# Tuning a minibinder against a Roseivirga pacifica response regulator

The target is a response regulator receiver protein from Roseivirga pacifica.

Target sequence: MKKRVLVVEDDLGFRKLLHFVLSQAYEVTVVENGQEAVETLQVLPVDLIVTDIDMPEMNGVELISFLKGHAVYQQIPVMVLSSFKPELLSAQISMTDIVGYFEKPLELKKLKESIDSIFRESVMA

Starting minibinder: SRRERIERLIMAFLEAQYVAMYRFKERVRRSGRSSREARRELRRMEEAFERSVDEAEEFLKNQ

The two are predicted to dock like this:
Amino acid sequence: MKKRVLVVEDDLGFRKLLHFVLSQAYEVTVVENGQEAVETLQVLPVDLIVTDIDMPEMNGVELISFLKGHAVYQQIPVMVLSSFKPELLSAQISMTDIVGYFEKPLELKKLKESIDSIFRESVMA
Amino acid sequence: SRRERIERLIMAFLEAQYVAMYRFKERVRRSGRSSREARRELRRMEEAFERSVDEAEEFLKNQ
């Protein structure tokens, strides 16, 4: 059974690209903002969240805060995509709240490899 | 397989197009006050990229 990935991305082209690439290996659901992500989590189990949090859009930051404050959803690993370096992000989010960070423009092969690695670690008990 | 090779070629093409579009978008953003013409060109590139992804998906569905 394929692992389930929720992608949160407001840019239509990049959202389509991520869906295309990741659906080769995973069950992918795409949404365009944090509110839709929360609504999706209420009805679908998710194994990983990949979210774009580029500033000034606060939906990604707010989403991470919501997830990590939630008794159940705090267990879901979160990977961040951003055009900003980690130093700028650390003022907005706790880096211990995420499993990875990819600076855009990203290499799709490396993104897929990182996601595979996250799921391999979750299988190792 | 032939399908896996085709998928890799399409992914490489889409990645290159995405990177080119992203770099243009960054130049527009860094200018501080981008021209209306530059923003219009960016939207055209975005629309072309969206079509490219749709066409890739459609092509692979028929393989």
């Amino acid at each position: 059974m394929k692992k389930r990935v929720l992608v949160v991305e407001d840019d239509l082209g990049f959202r389509k690209l991520l869906h295309f690439v990741l659906s080769q290996a995973y069950e992918v659901t795409v949404v365009e903002n944090g509110q839709e992500a929360v609504e999706t989590l209420q009805v679908l189990p998710v194994d990983l969240i990949v979210t774009d949090i580029d500033m000034p859009e606060m939906n990604g930051v707010e989403l991470i805060s919501f997830l990590k404050g939630h008794a159940v959803y705090q267990q879901i690993p979160v990977m961040v995509l951003s055009s900003f370096k980690p130093e700028l992000l650390s003022a907005q989010i706790s880096m211990t709240d995420i499993v990875g960070y990819f600076e855009k423009p990203l290499e799709l092969k490396k993104l897929k490899e990182s996601i595979d690695s996250i799921f391999r670690e979750s299988v190792m008990a | 397989s032939r399908r896996e090779r085709i998928e890799r070629l399409i992914m490489a093409f889409l990645e290159a197009q995405y990177v080119a579009m992203y770099r243009f978008k960054e130049r527009v953003r860094r200018s501080g006050r981008s021209s209306r013409e530059a923003r219009r060109e960016l939207r055209r590139m975005e629309e072309a990229f969206e079509r490219s992804v749709d066409e890739a998906e459609e092509f692979l569905k028929n393989q």

Every structure and binding effect here is a computational prediction, not a measurement.

## Mutant 1: V53D

Q: V53, on the binder's second helix, rests against the target's K16 and L17. Is the interaction likely to be reinforced by V53D?

A: No, it is likely to be badly undermined, and the model cannot place the binder with confidence. Aspartate could in principle pair with K16, but burying a charge beside the hydrophobic L17 probably costs much more than that would return. The starting design remains the running best.

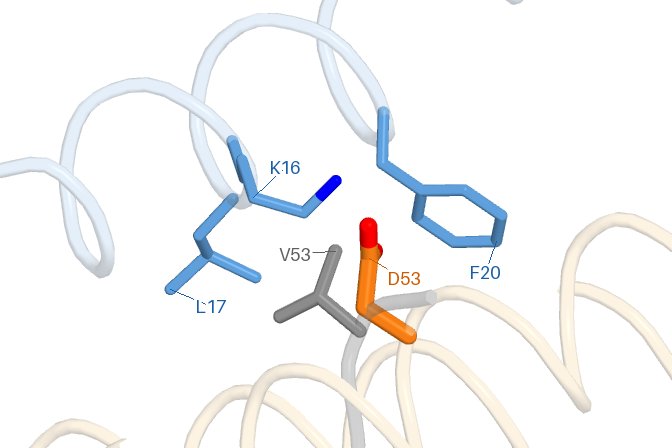
V53D beside target residues K16, L17 and F20, with the old side chain in gray, the new one in orange and the target's residues in blue. In every panel, a dashed line is a polar contact in that particular model; the text counts only contacts that most of the models share.

## Mutant 2: E50R

Q: Binder E50, one turn earlier, lies against the target's L12 and K16. Does the E50R variant show enhanced predicted affinity over the running best?

A: No, predicted affinity is diminished. Arginine keeps both contacts and also reaches the target's G13, but it brings a positive charge close to K16, which may outweigh the added contact. E50 stays.

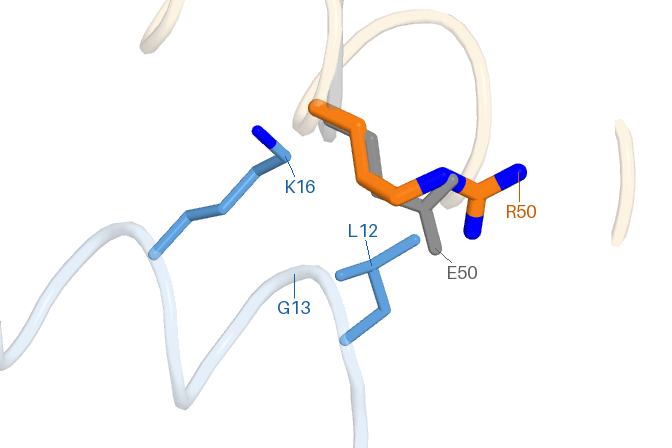
E50R with the target's L12, G13 and K16.

## Mutant 3: V53S

Q: V53S puts a small, uncharged polar residue where the binder's valine meets target K16 and L17. Is it something I'd regret ordering, going by predicted binding?

A: Probably, as modelled binding gets much worse. Serine only grazes K16, and both it and binder L14 lose touch with L17. New hydrogen bonds from binder E15 and Y22 do not compensate. Taken with V53D, this suggests that the position needs hydrophobic bulk, so the valine stays.

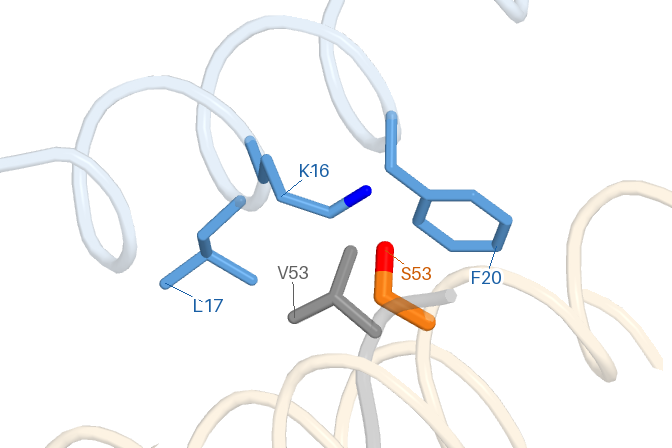
V53S with the target's K16, L17 and F20.

## Mutant 4: E15Q

Q: E15, on the binder's first helix, leans on L108 of the target. Is E15Q predicted to improve binding, or is it a liability?

A: It improves predicted binding. Glutamine keeps the L108 contact and hydrogen bonds to the target's backbone at L106 and L108. Binder Y18 now touches L106 and bonds to its backbone too, while binder E57 gains a hydrogen bond to target H19.

The likely reason is that glutamine's amide can both donate and accept hydrogen bonds, whereas charged glutamate can only accept. That suits a stretch of exposed backbone. E15Q becomes the running best.

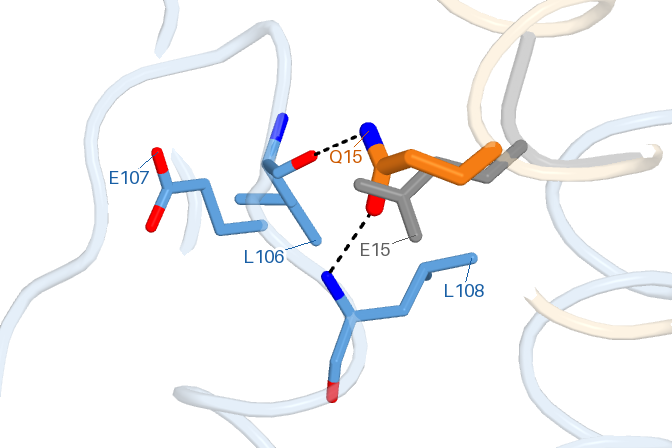
E15Q with the target's L106, E107 and L108.

## Mutant 5: V53L and D54E

Q: In the running best, binder V53 touches target K16, L17 and F20, and its neighbor D54 forms a salt bridge with K16. Is the interaction likely to be reinforced by lengthening both, with V53L and D54E?

A: No, it is likely undermined. Leucine meets the same three residues, but E54 makes no lasting contact. Binder E50 takes over the K16 salt bridge and leaves L12, and the bond from binder E57 to H19 disappears. The longer side chains may fit less neatly, though neither can be blamed individually. Neither is kept.

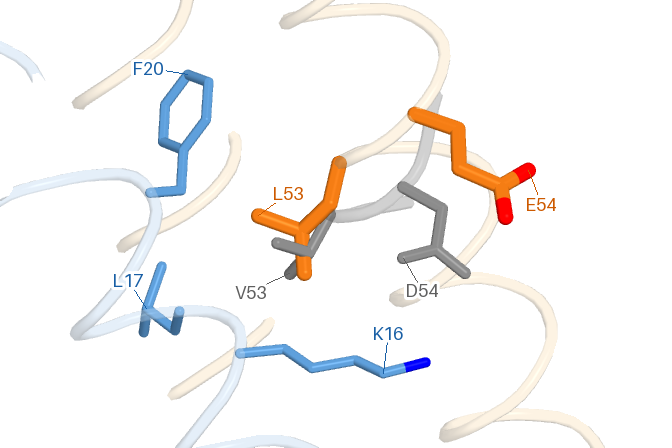
V53L and D54E with the target's K16, L17 and F20.

## Mutant 6: E7R

Q: E7, early in the binder's first helix, has no consistent contact with the target. Does the E7R variant show enhanced computed affinity over the running best?

A: No, computed affinity is comparable. Arginine reaches the target's Q24, but a flexible side chain brushing a polar residue seems to add little. The substitution is not carried forward.

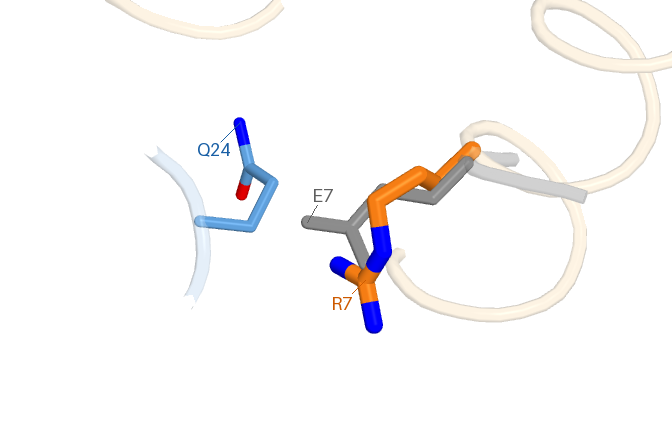
E7R with the target's Q24.

## Mutant 7: E57L

Q: Binder E57, on the second helix, lies against target F20 and hydrogen bonds to H19. Would the predictions make me regret ordering E57L?

A: Probably, because predicted binding gets far worse. Leucine still touches F20 but cannot bond to H19. The first helix also rearranges its contacts: I10 loses F20, and M11 trades the target's V21 and L108 for L17. Glutamate may help set the binder's position, which a purely hydrophobic side chain fails to do. E57 stays.

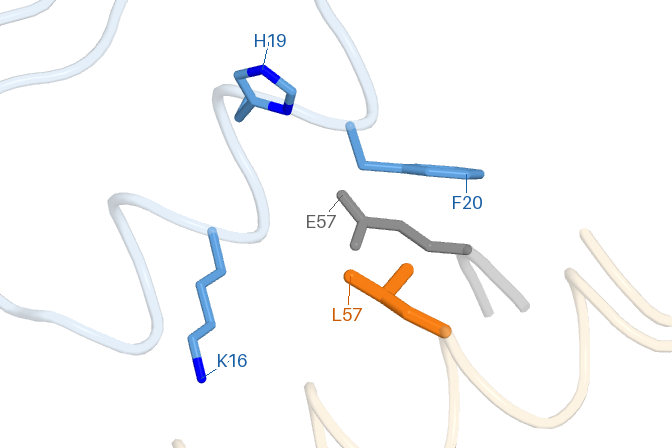
E57L with the target's K16, H19 and F20.

## Mutant 8: E50D

Q: E50D keeps the negative charge but shortens the binder side chain that touches target L12 and K16. Does it improve modelled binding, or is it a liability?

A: It's a large predicted liability. Aspartate forms a salt bridge with K16 but no longer reaches L12. Elsewhere, binder Y18 stops resting on L106, and binder E57 loses its bond to H19. Since arginine also fared poorly, the site seems to want both glutamate's reach and its charge. The running best is unchanged.

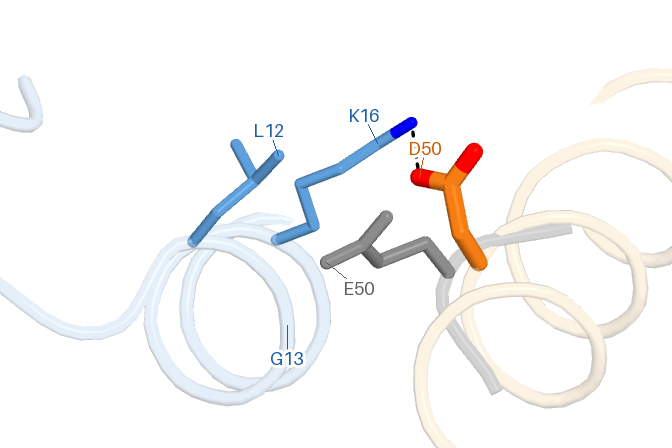
E50D with the target's L12, G13 and K16.

## Mutant 9: E7F and M11E

Q: On the binder's first helix, E7 makes no regular target contact, while M11 sits against target V21 and L108. Is the interaction likely to be reinforced by E7F together with M11E?

A: Yes, it is likely reinforced. F7 settles against the target's F20 and Q24. E11 keeps methionine's contacts and adds a salt bridge to target K112, although binder Y18 gives up its packing against L106.

An aromatic ring plausibly helps cover F20, which R7 did not reach. Glutamate can lay its carbon stem on a hydrophobic patch while its tip meets a lysine. Either substitution or both could explain the gain, and the pair joins E15Q in the new running best.

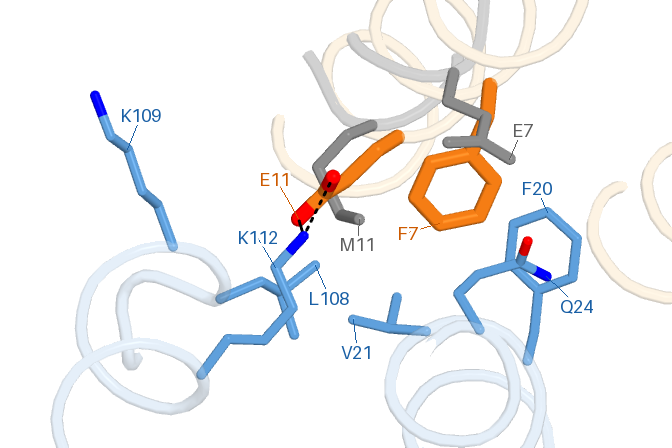
E7F and M11E with the target's F20, V21, Q24, L108, K109 and K112.

## Mutant 10: Y18S and K61R

Q: Binder Y18, on the first helix, contacts target F14, L17 and P105 and hydrogen bonds to the L106 backbone. Binder K61, late in the second helix, has no stable target contact. Does the Y18S/K61R variant show enhanced predicted affinity over the running best?

A: No, predicted affinity is diminished. Serine hardly reaches F14 and L17 and loses both P105 and the hydrogen bond, while R61 stays clear of the target. Removing the ring is the likelier cause, although this pair alone cannot establish that. Both substitutions are dropped.

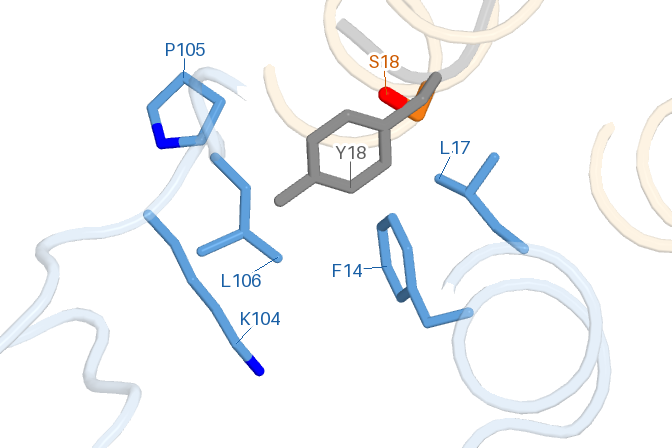
Y18S with the target's F14, L17, K104, P105 and L106.

## Mutant 11: Q17M and M21L

Q: Q17 and M21 sit on the binder's first helix without persistently touching the target. Are Q17M and M21L something I'd regret ordering, as far as computed binding goes?

A: Not really, as computed binding is about the same. Neither new side chain engages the target, which probably explains the indifference. Binder Y18 and D54 pick up packing against target L106 and K16, respectively, to no clear benefit. The pair is not kept.

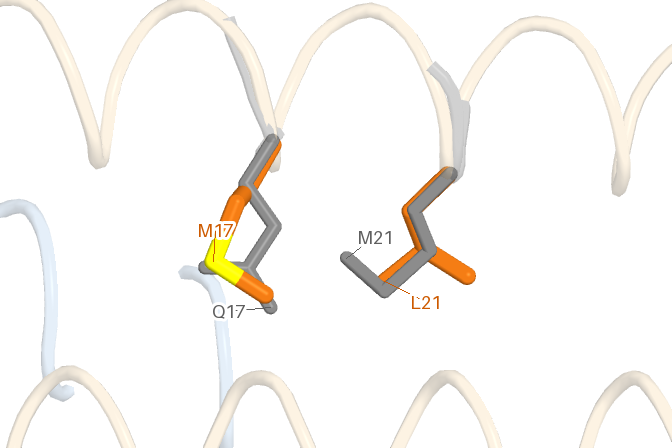
Q17M and M21L, with no target residue near enough to draw.

## Mutant 12: E47R and F49L

Q: On the binder's second helix, E47 has no lasting target contact, and F49 covers target G13 and L17. Are E47R and F49L predicted to improve binding, or are they a liability?

A: Together they are a predicted liability. R47 still finds no partner, and L49 keeps G13 but loses L17. Glycine has no side chain, so it may leave room that a broad ring fills better than leucine. The charge reversal at 47 could also contribute. The running best stands.

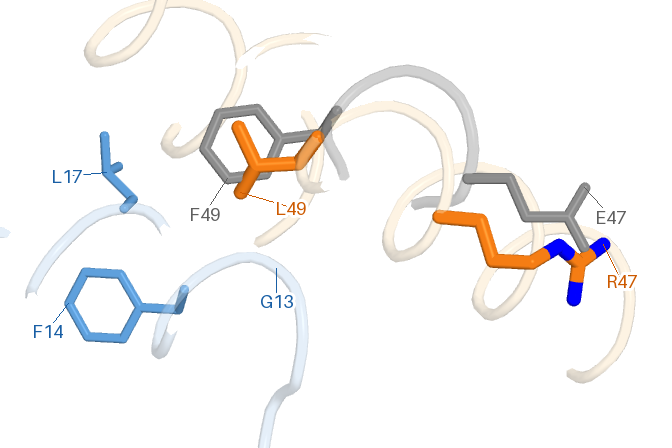
E47R and F49L with the target's G13, F14 and L17.

## Mutant 13: M21L

Q: Binder M21 makes no regular contact with the target. Is the interaction likely to be reinforced by M21L alone?

A: No, it is likely left as is. Leucine does not engage the target either, so the choice between these two hydrophobic residues appears to matter little. M21 stays.

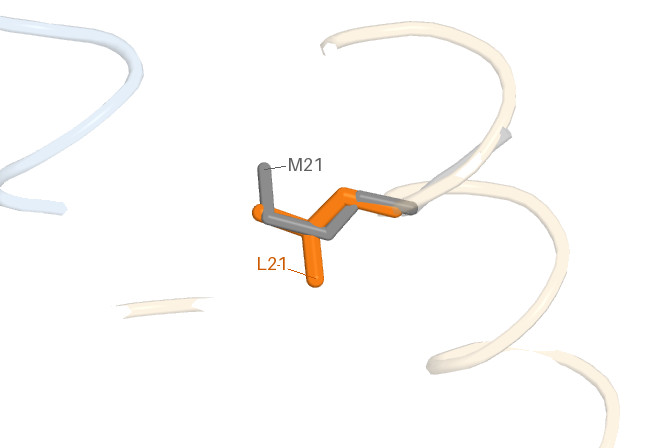
M21L, with no target residue within drawing distance.

## Mutant 14: Y18S

Q: The binder's Y18 spans target F14, L17 and P105 and bonds to the L106 backbone. Does Y18S on its own show enhanced modelled affinity over the running best?

A: No, modelled affinity is diminished. All that remains at this position is a faint contact with L17. Y18S is therefore enough to cause a loss without K61R, presumably because serine is too short to fill the hydrophobic space or reach the backbone. The tyrosine is retained.

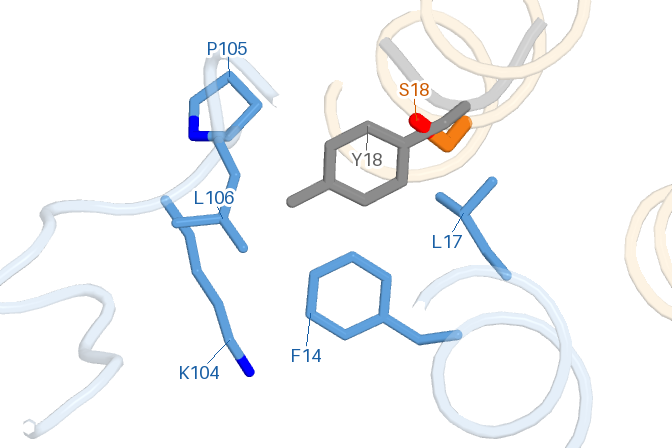
Y18S alone with the target's F14, L17, K104, P105 and L106.

## Mutant 15: E50D and A56Q

Q: On the binder's second helix, E50 touches target L12 and K16, and A56 sits against F20. Going by the predictions, would I regret ordering E50D with A56Q?

A: Probably, since predicted binding gets worse. D50 again gains a K16 salt bridge and gives up L12. Q56 only skims F20, and binder V53 loses L17 and F20. Glutamine may be too bulky for a close approach, but E50D already did poorly in an earlier background, so the role of A56Q is uncertain. Neither is kept.

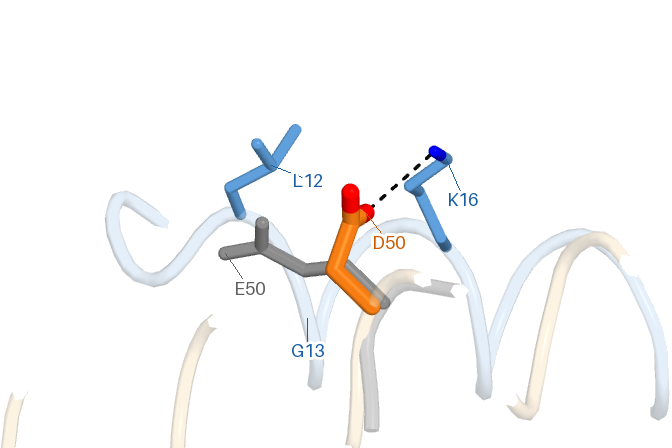
E50D with the target's L12, G13 and K16.

## Mutant 16: Y18F and D54A

Q: Binder Y18 contacts target F14, L17 and P105 and bonds to the L106 backbone, while binder D54 pairs with target K16. Do Y18F and D54A improve computed binding, or are they a liability?

A: They are a major predicted liability. F18 holds on to F14 and L17 but loses P105 and, lacking a hydroxyl, the backbone bond. Binder Q15 loses its own bond to L106, and A54 cannot form the salt bridge. Polar anchors vanish from both helices, which may explain the size of the drop, though their shares cannot be separated. The running best holds.

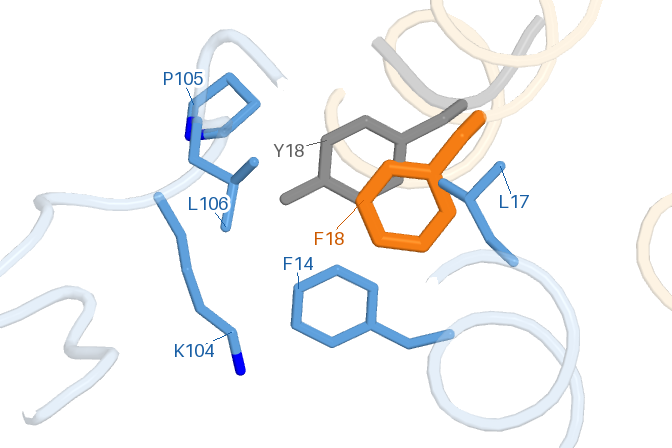
Y18F with the target's F14, L17, K104, P105 and L106.

## Mutant 17: D54A and L60N

Q: Binder D54 forms a salt bridge with target K16, and L60, near the end of the second helix, rests on target F20. Is the interaction likely to be reinforced by D54A with L60N?

A: No, it is likely to be severely undermined. N60 still touches F20 and adds a hydrogen bond to target Q24. However, the salt bridge is gone, binder Y18 loses its L106 bond, and binder V53 leaves F20. Both mutants containing D54A fare very badly, which points to the salt bridge, but D54A is never tried alone. Asparagine may also be a poorer cover for F20. Neither substitution is kept.

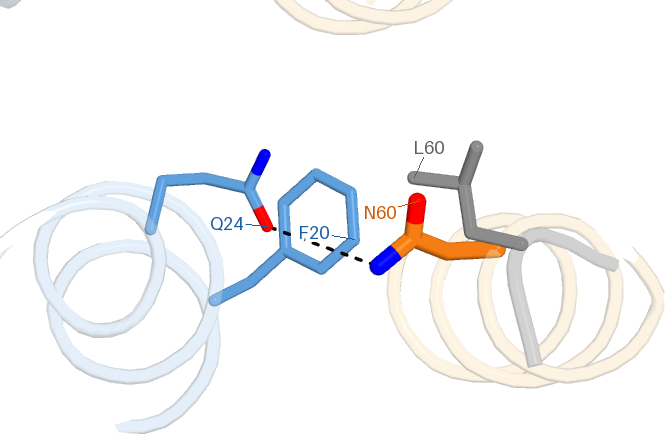
L60N with the target's F20 and Q24.

## The best design

The overall best is mutant 9, which carries E7F, M11E and E15Q. It is predicted to bind far better than the starting design, and its interface is modelled with confidence.

Final sequence: SRRERIFRLIEAFLQAQYVAMYRFKERVRRSGRSSREARRELRRMEEAFERSVDEAEEFLKNQ

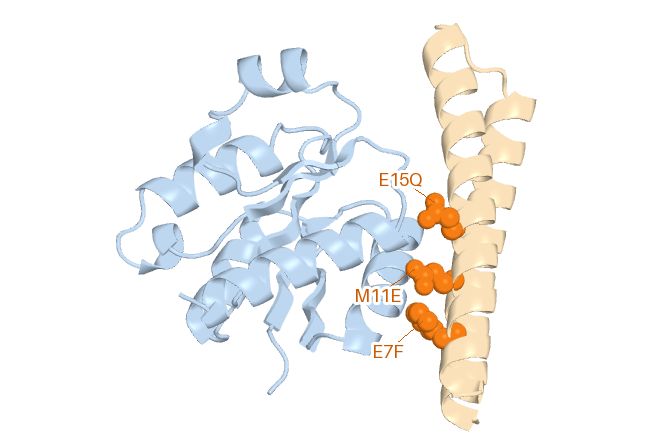
The whole final complex, with the target in pale blue, the binder in pale orange and the side chains that differ from the start as orange spheres.

## What this target wants

The predictions favor hydrophobic cover over the target's G13, F14, L17 and F20. Binder Y18, F49 and V53 supply it along with L14, while F7, I10, A56 and L60 gather around F20. Position 53 does best with a compact hydrophobic residue, and position 18 with a large ring, ideally one carrying tyrosine's hydroxyl.

Along the target's backbone at L106 and L108, they favor hydrogen bonding from binder Q15 and Y18. The amide at 15 is the only gain traced to a single substitution, as F7 and E11 are supported only as a pair.

They also favor acidic side chains of the right length around the hydrophobic patch: binder E11 near target K112, E50 and D54 near K16, and E57 beside H19 and F20. Binder positions 17 and 21 tolerate the changes tried but offer no gain.

The predictions argue against polar residues at binder position 53, serine at 18, arginine or aspartate at 50 and leucine at 57. Less certainly, they argue against shrinking F49 or removing the charge at 54. A new salt bridge or hydrogen bond is no guarantee of better predicted binding when it costs contacts the binder already has.